Designing a minibinder against Chlamydia 6-phosphogluconolactonase

How does a small helical protein grip a surface where oily side chains, charged groups and exposed backbone lie side by side? Covering the oily parts releases water, which is usually favorable, but covering a polar group has a cost unless it finds a new partner. That is the problem posed by this site on 6-phosphogluconolactonase from Chlamydia. All structures and binding outcomes here are computed predictions, not measurements.

The target sequence, which may be one domain of the enzyme: MATLINFNDTNKLLLTKQPSLFIDLASKDWIASANQAIKQRGAFYVALSGGKTPLEIYKDIVINKDKLIDPSKIFLFWGDERLAPITSSESNYGQAMSILRDLNIPDEQIFRMETENPDGAKKYQELIENKIPDASFDMIMLGLGEDGHTLSLFSNTSALEEENDLVVFNSVPHLETERMTLTFPCVHKGKHVVVYVQGENKKPILKSVFFSEGREEKLYPIERVGRDRSPLFWIISPESYDIADFDNISSIYKMDIL

The starting binder, 86 residues long: MKKEEYKKLKDKIEKKADKVEKKVDKQGDDKVDPKAYRQFLSNYKLVQRMADIFEIFGDPEAALKLLKSFEKQENAQIKEIFKKKK

The two are predicted to dock like this:
């Protein structure tokens, strides 16, 4: 069981009622998006996310790889990357490819963020602009931090002020690191922008974002993602939300599915 | 049969959405609630996206169930578009 919610102009929600359904629907959405892009435009350009949740999704995509119509038309990019070797457990590239290599996507269609290169952000932006029509990803996969950040777009960091460039290095002083990240201008060009929310530890930030409970900021970074022309699509696991909060809003468009 | 029933209902919903659009284009600004119309289009597009996902996965039964659910709510949404403004 799942509930589809048109929450507002910029946020569309898929509330899943079982953890297994969360992974299943996330994987189906990804595969369907790939197949649709390939049929309609001849290629699927996707920005991948790191972290525990996307890795579970990638595993299910690989299990269902017979449902992909043409993996030779899939082009892999990343949304952000840590300053770490590709063999590190912190490498978004390394972790994703440890699973996705089984899709047999051609190596020349896999575009790692070279965080070790001082010109890496400029090179990655040029790569996006040259490879992807209108610099418009078919899909951008996002995570959500407990503090409301997404990608490596943290509150009180300079990347939040970027209005033009698609890719930047962002200094994250509270983590004592620098990361390469797609920017809001880049995300706003995406055709299908999806945030995956899993874990009971995410319940407070969701209450804050959607219901202003315990709000610590005027505008969390995740709240800057959704736009009228590029709304943010949320796929949410059952332990991350309180269904009573959504049931108490009688004026919101809701539809049970599955 | 479920695939055929799904396609028939999809066509019915699309034709009704087209009819609503034509009526909105012909009406004066004081006879159409633009917020309600934008909401209707948003709901329609969202439902169509999910139905397309289920069809791609070869599950016309799930797609049909979704479209039937949308159809139950459709008339109330349309009524809000053309409700007389104050």
């Amino acid at each position: 069981m799942a509930t589809l919610i048109n929450f507002n102009d910029t946020n569309k929600l898929l509330l899943t009622k079982q953890p297994s359904l969360f992974i299943d629907l996330a994987s189906k959405d990804w595969i369907a998006s790939a197949n649709q892009a390939i049929k309609q435009r001849g290629a699927f350009y996707v920005a991948l996310s790191g972290g525990k949740t996307p890795l579970e999704i990638y595993k299910d995509i690989v299990i269902n790889k017979d449902k992909l119509i043409d993996p030779s038309k899939i082009f892999l990019f990343w949304g952000d990357e840590r300053l770490a070797p590709i063999t590190s457990s912190e490498s978004n590239y390394g972790q994703a490819m440890s699973i996705l290599r089984d899709l047999n996507i051609p190596d020349e269609q896999i575009f790692r963020m070279e965080t070790e290169n001082p010109d890496g952000a400029k090179k990655y932006q040029e790569l996006i602009e040259n490879k992807i029509p209108d610099a418009s990803f078919d899909m951008i996969m996002l995570g959500l931090g407990e503090d409301g950040h997404t990608l490596s777009l943290f509150s009180n960091t300079s990347a939040l002020e970027e209005e033009n460039d698609l890719v930047v290095f962002n200094s994250v002083p509270h983590l004592e690191t620098e990361r390469m990240t797609l920017t809001f201008p880049c995300v706003h060009k995406g055709k299908h922008v999806v945030v995956y929310v899993q874990g009971e530890n995410k319940k407070p930030i969701l209450k804050s974002v959607f219901f202003s409970e315990g709000r610590e900021e005027k505008l969390y970074p995740i709240e800057r993602v959704g736009r009228d022309r590029s709304p943010l699509f949320w796929i949410i696991s059952p332990e991350s939300y309180d269904i009573a909060d959504f049931d108490n809003i009688s004026s919101i468009y809701k539809m049970d599915i599955l | 049969m479920k695939k055929e029933e799904y396609k028939k209902l999809k066509d019915k919903i699309e034709k009704k959405a087209d009819k609503v659009e034509k009526k909105v284009d012909k009406q004066g600004d004081d006879k159409v609630d633009p917020k309600a119309y934008r909401q209707f289009l948003s709901n329609y597009k969202l439902v169509q996206r999910m139905a397309d996902i289920f069809e791609i996965f070869g599950d016309p039964e799930a797609a049909l169930k979704l479209l039937k659910s949308f159809e139950k709510q459709e008339n109330a949404q349309i009524k809000e578009i053309f409700k007389k403004k104050k």

The binder meets the target with its second and third helices. Each trial makes one or more mutations in the template, meaning the best binder so far, and is compared with it.

Trial 1. Gln73Lys changes a helix 3 residue that rests against target Tyr253 and hydrogen-bonds to the backbone of target Lys254. The model says the interface is about as strong as before, so the template stays. Lysine keeps the backbone bond but leaves Tyr253, and binder Phe70 loses contact with target Met255. Those two packing contacts appear dispensable here.

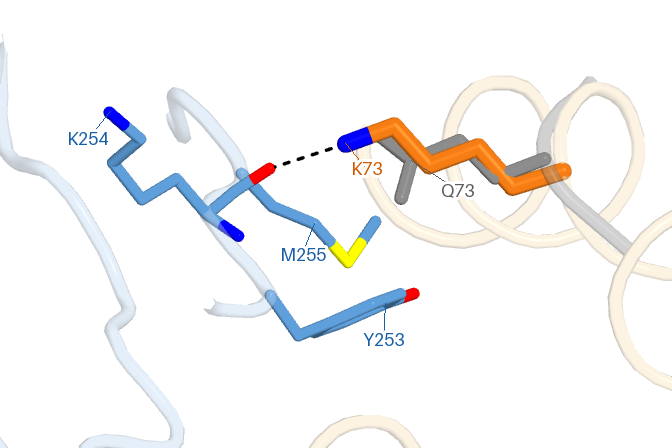
Gln73Lys, with the old side chain in gray, the new one in orange, and target Tyr253, Lys254 and Met255 in blue. In every panel, a dashed line is a polar contact in that particular model; some don't hold up in repeat predictions, and the text doesn't count them.

Trial 2. Arg38Phe + Ser42Leu + Phe54Val alters helix 2, where Arg38 forms a salt bridge with target Asp9, Ser42 hydrogen-bonds to target Asn6 and Lys12, and Phe54 touches target Leu258. The combination seems to hurt predicted binding badly and is dropped. The binder cannot be placed reliably, so there are no new contacts to interpret. Trading polar partners for oily groups is one possible cause.

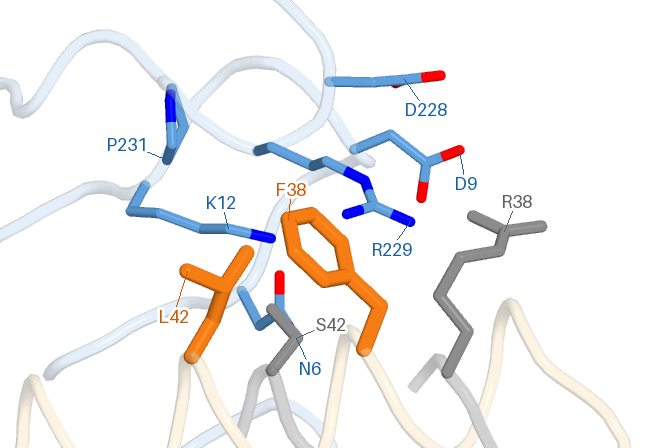
Ser42Leu and Arg38Phe near target Asn6, Asp9 and Lys12.

Trial 3. Ser42Gly removes the hydroxyl that bonds to target Asn6 and Lys12. The predicted effect is favorable for binding, and Gly42 joins the template. Glycine only grazes those two residues, so the contacts do not explain the gain. Perhaps the serine's bonds fail to repay the cost of shedding water, or the helix sits more comfortably without a side chain here.

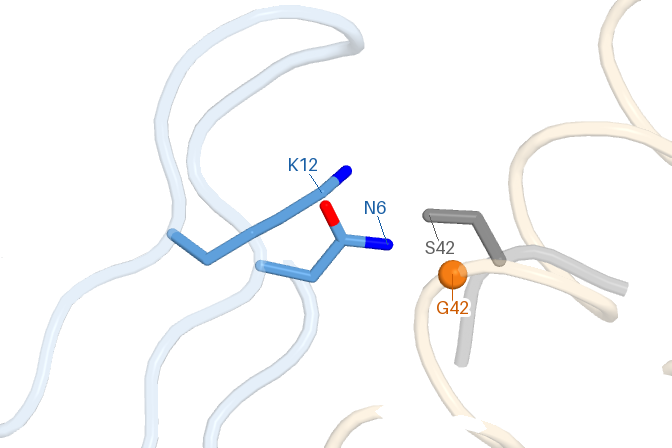
Ser42Gly beside target Asn6 and Lys12.

Trial 4. Arg49Asn + Gln77Tyr replaces a helix 2 arginine that pairs with target Asp29 and hydrogen-bonds to target Ser33 and His192, along with a helix 3 glutamine that brushes target Tyr253. Predicted binding worsens sharply, and the template stands. Tyr77 reaches target Ile252, but Asn49 finds no lasting partner and binder Asn43 loses target Tyr253. Asparagine may be too short for position 49, though neither mutation is tested alone.

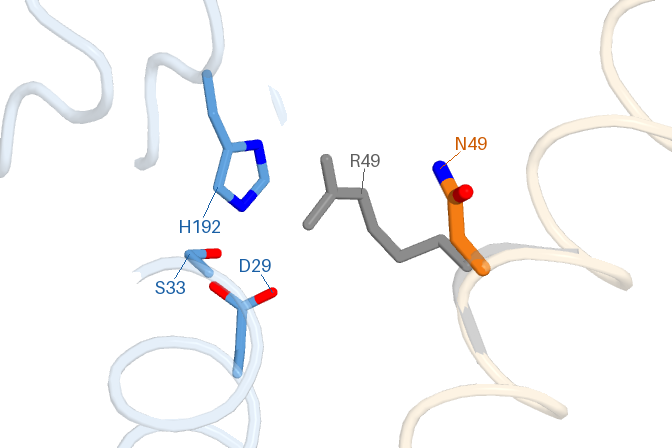
Arg49Asn with target Asp29, Ser33 and His192.

Trial 5. Leu46Trp + Val47Thr + Leu66Ala changes three nonpolar residues. On helix 2, Leu46 nestles among target Leu4, Asn6, Lys12 and Phe233, and Val47 meets target Met255. On helix 3, Leu66 covers target Met255 and Ile257. The model says the set greatly weakens the interface, so it is discarded. Trp46 gives up Leu4 and Asn6 for target His192, Thr47 hardly reaches the target, and Ala66 keeps only Ile257. Thinner packing around target Leu4 and Met255 probably outweighs the contacts gained elsewhere.

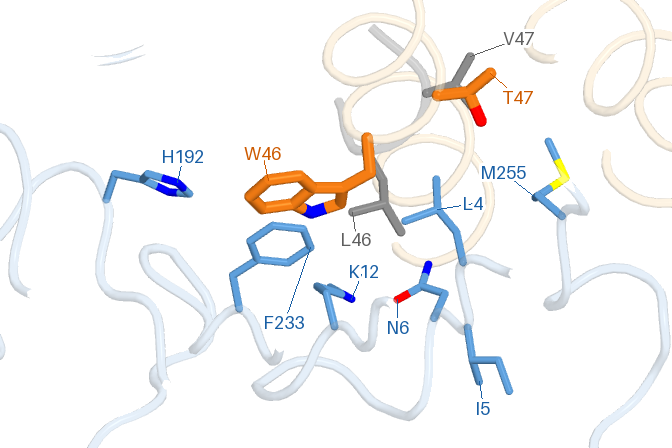
Leu46Trp and Val47Thr among target Leu4, Lys12, His192, Phe233 and Met255.

Trial 6. Leu46Phe + Phe54Arg swaps that same leucine and the phenylalanine lying against target Ile257 and Leu258. The pair appears very damaging to predicted binding and is not kept. No trustworthy bound arrangement emerges. A ring may crowd position 46, or a charge may be unwelcome beside the target's oily tail.

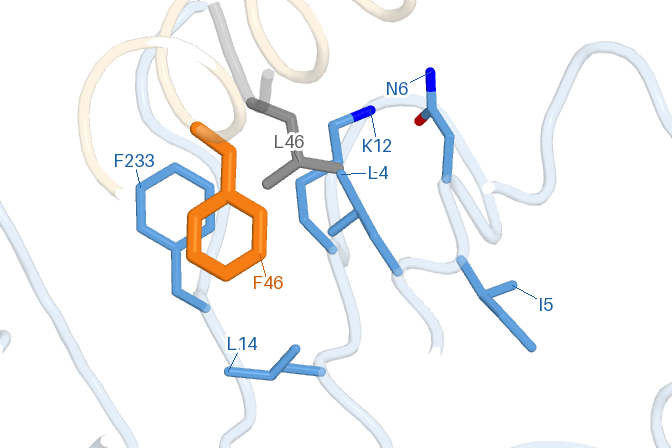
Leu46Phe among target Leu4, Asn6, Lys12, Leu14 and Phe233.

Trial 7. Asn43Arg + Ser69Glu puts a charge on each contacting helix. Asn43 hydrogen-bonds to target Asn6 and touches target Tyr253, while Ser69 lies on target Met255. The computed effect is strongly unfavorable, leaving the template unchanged. Arg43 touches the same neighbors without the hydrogen bond, and Glu69 stays against Met255. The lost bond or a partly buried charge could be responsible.

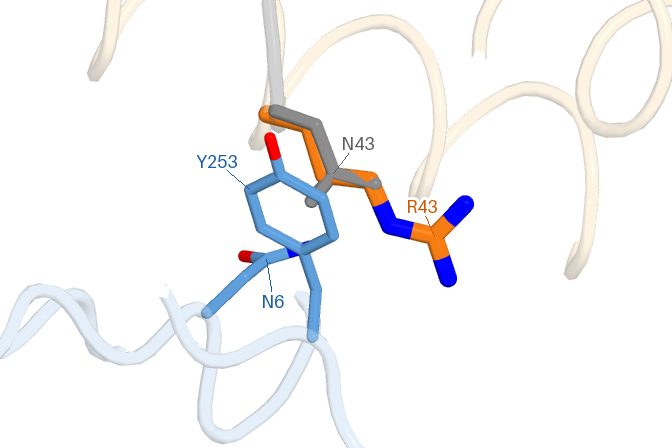
Asn43Arg with target Asn6 and Tyr253.

Trial 8. Leu46Ile + Phe54Met + Phe57Tyr makes three conservative swaps along helix 2. Leu46 reaches from target Leu4 to Phe233, Phe54 covers target Ile257 and Leu258, and Phe57 sits against target Lys28, Ile31 and Lys67. Modelled binding worsens, and the mutations are set aside. Tyr57 adds a hydrogen bond to target Asn64, but Ile46 loses Phe233 and Met54 loses Ile257. This suggests that side-chain shape matters even among similarly oily residues.

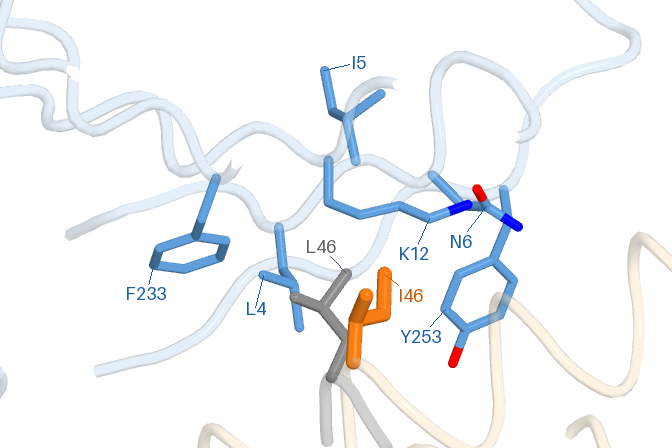
Leu46Ile with target Leu4, Asn6, Lys12 and Phe233.

Trial 9. Gly42Tyr + Phe70Gln changes two lightly engaged residues, Gly42 near target Asn6 and Lys12 and helix 3's Phe70 near target Tyr253 and Met255. The model predicts a much weaker interface, so the template stays. Tyr42 contacts target Lys12, Arg229 and Pro231 and bonds to nearby backbone, and helix 3 gains backbone bonds too. However, binder Asn43 and Leu46 both let go of target Asn6. The large ring may win its contacts by displacing its neighbors.

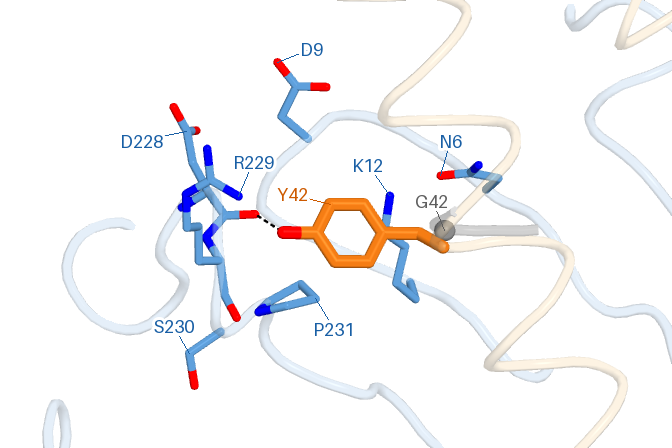
Gly42Tyr with target Asn6, Lys12, Asp228, Arg229 and Pro231.

Trial 10. Gln39Met + Asn43Thr + Arg49Met replaces three polar residues on helix 2. Gln39 makes a backbone hydrogen bond with target Asn6, Asn43 engages target Asn6 and Tyr253, and Arg49 links target Asp29, Ser33 and His192. The trio seems to help predicted binding and enters the template. Both bonds to Asn6 survive, while Met39 spreads over target Asn6, Asn8 and Tyr253, Thr43 meets target Met255, and Met49 finds target Phe233. The added nonpolar contact plausibly more than covers the lost salt bridge, although the credit cannot be divided.

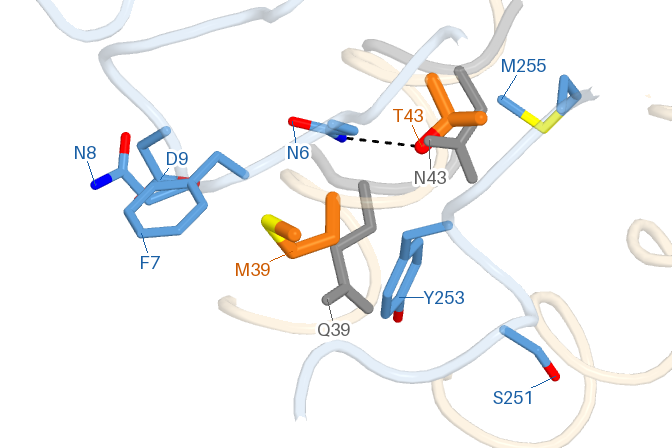
Gln39Met and Asn43Thr with target Asn6, Asn8, Tyr253 and Met255.

Trial 11. Phe57Arg replaces the ring lying against target Lys28, Ile31 and Lys67. The predicted effect is roughly neutral, and Phe57 is retained. Arg57 keeps Lys28, touches target Met1 and forms a salt bridge with target Asp24, which may offset the packing it gives up.

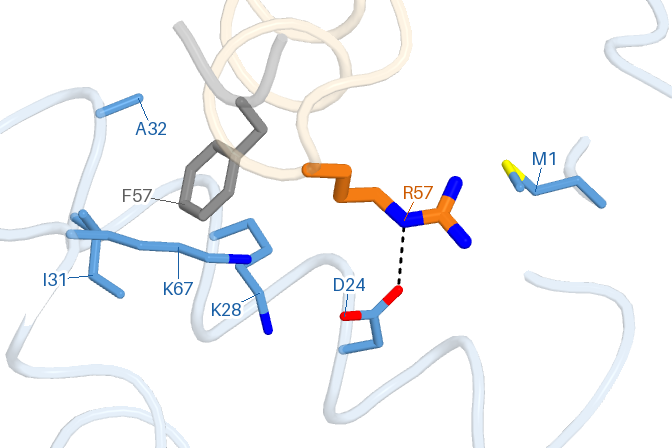
Phe57Arg with target Met1, Asp24, Lys28, Ile31 and Lys67.

Trial 12. Met50Gly removes a helix 2 side chain that contacts target Leu4, Leu14 and Ile257. Predicted binding falls steeply, so methionine stays. Glycine makes no persistent contact, probably leaving a hollow over this hydrophobic patch. Its flexibility may also loosen the helix.

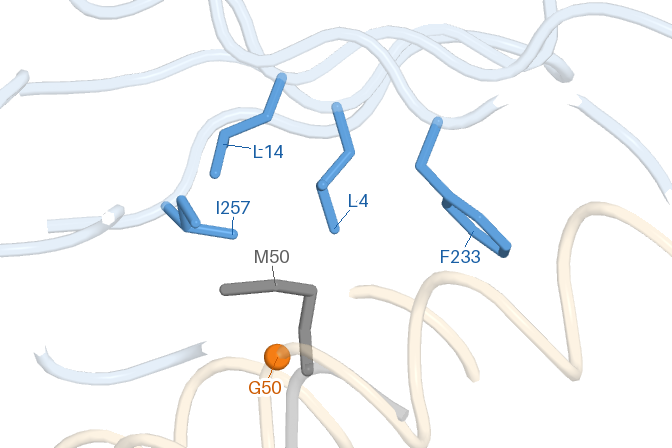
Met50Gly with target Leu4, Leu14, Phe233 and Ile257.

Trial 13. Ile56Phe + Gln73Asn changes a helix 2 residue touching target Ala32 and Gln36, and a helix 3 residue now resting on target Ile252. The model says the pair strengthens the interface, and both are carried forward. Asn73 keeps Ile252 and adds a hydrogen bond to the backbone of target Ser251, whereas Phe56 only skims target Ile31, Asn35 and Lys67. The shorter amide may suit that loop, but either mutation could supply the gain.

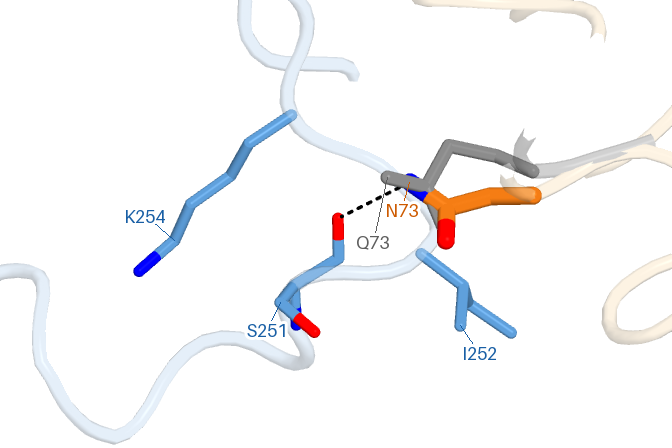
Gln73Asn with target Ser251, Ile252 and Lys254.

Trial 14. Asp52Ser removes a helix 2 charge that has no stable target partner. It seems to make little difference to predicted binding and is not adopted. Serine finds no lasting partner either, as expected for a position outside the main contact surface.

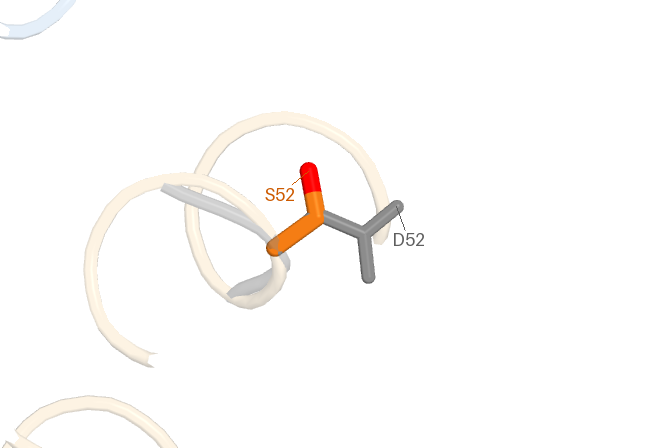
Asp52Ser, with no target residue close enough to draw.

Trial 15. Phe57Arg returns on the current template, where the ring still meets target Lys28, Ile31 and Lys67. The computed effect is strongly unfavorable, and Phe57 remains. Arg57 again pairs with target Asp24 and now touches target Leu25 and Lys28, but binder Ile53 loses Lys28 and binder Ser69 loses its bond to the backbone of target Asp256. Only positions 56 and 73 differ from trial 11, so the neighboring Phe56 may change how arginine is accommodated.

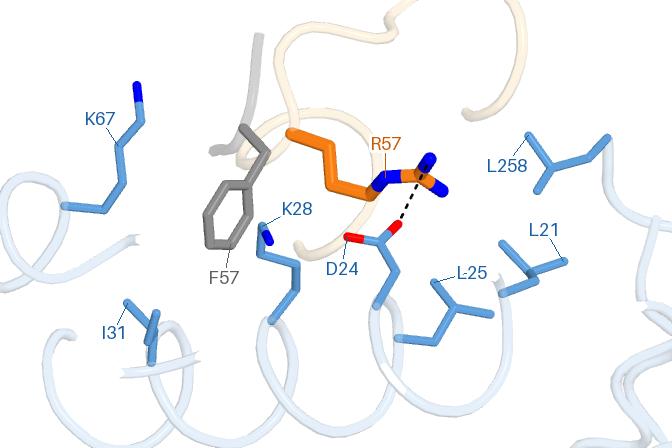
Phe57Arg with target Asp24, Leu25, Lys28, Ile31 and Lys67.

Trial 16. Lys2Asp + Asp52Ser + Phe56Val changes two residues without regular target contacts, on helices 1 and 2, plus the ring skimming target Ile31, Asn35 and Lys67. Predicted binding worsens, and the template is kept. Val56 settles on target Ala32, Ser52 grazes it, and Asp2 stays clear. Meanwhile, binder Phe54 loses target Leu25 and Ile257, and binder Thr43 loses target Met255. Since Asp52Ser alone is neutral, suspicion falls on the valine, though the charge reversal could contribute.

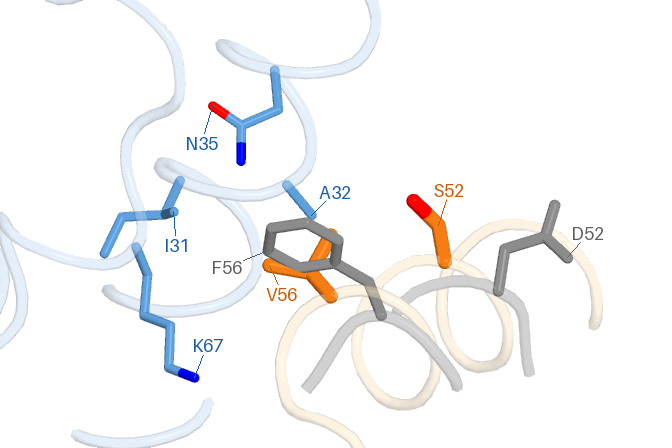
Phe56Val and Asp52Ser with target Ile31, Ala32, Asn35 and Lys67.

Trial 17. Phe57Arg + Asn73Lys + Phe82Leu replaces the ring beside target Lys28, Ile31 and Lys67, the amide at target Ser251 and Ile252, and a helix 3 residue off the interface. The model says the interface weakens greatly, and the set is rejected. The binder shifts position. Lys73 bonds to the backbone of target Ser251 and Lys254, but Arg57 makes only glancing contacts, and binder Thr43 and Ser69 leave target Met255. Given trial 15, the arginine is the likeliest cause.

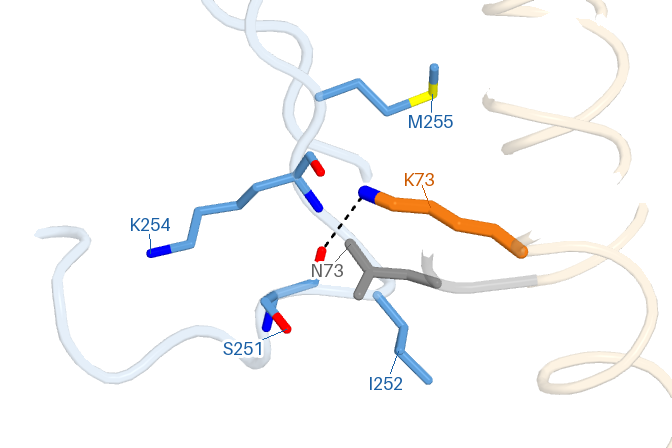
Asn73Lys with target Ser251, Ile252, Lys254 and Met255.

The best design comes from trial 13 and carries Gln39Met + Ser42Gly + Asn43Thr + Arg49Met + Ile56Phe + Gln73Asn. It is predicted to bind far better than the starting binder, with a confidently modelled interface.

Its sequence: MKKEEYKKLKDKIEKKADKVEKKVDKQGDDKVDPKAYRMFLGTYKLVQMMADIFEFFGDPEAALKLLKSFEKNENAQIKEIFKKKK

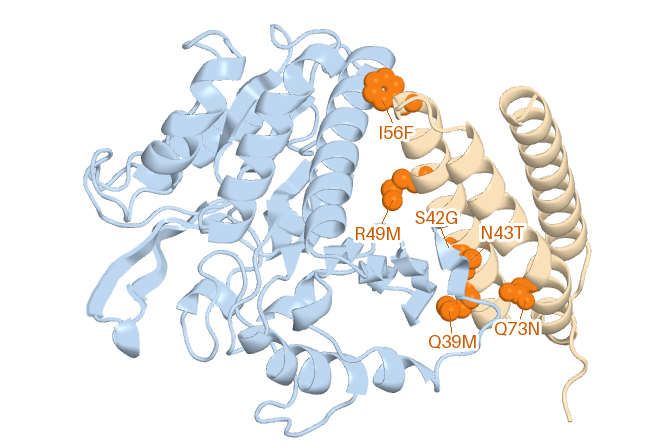
The final complex, with the target in pale blue, the binder in pale orange and side chains that differ from the start as orange spheres.

The predictions favor a largely nonpolar face on helix 2. Binder Leu46, Met49 and Met50 together cover target Leu4, Leu14 and Phe233, with the clearest evidence for a substantial side chain at position 50. Further along, binder Phe54 meets target Leu25, Ile257 and Leu258, while binder Ile53 and Phe57 lie against the target helix around Lys28. Binder Thr43, Val47, Leu66 and Ser69 surround target Met255.

Around that core, the favored design uses well-placed polar contacts: binder Arg38 pairs with target Asp9, binder Met39 and Thr43 hydrogen-bond to target Asn6, and binder Asn73 and Gln77 bond to the backbone of target Ser251 and Ile252. Glycine is preferred at position 42, and Phe56 is favored in company with Asn73.

The predictions discourage emptying position 50 or adding Arg57 once Phe56 and Asn73 are present. Less certainly, because these mutations come in groups, they also discourage bulk at 42, rings at 46, smaller or charged residues at 54, and charges at 43 and 69. At this site, an extra hydrogen bond or salt bridge is seldom predicted to pay when it comes at the expense of existing packing.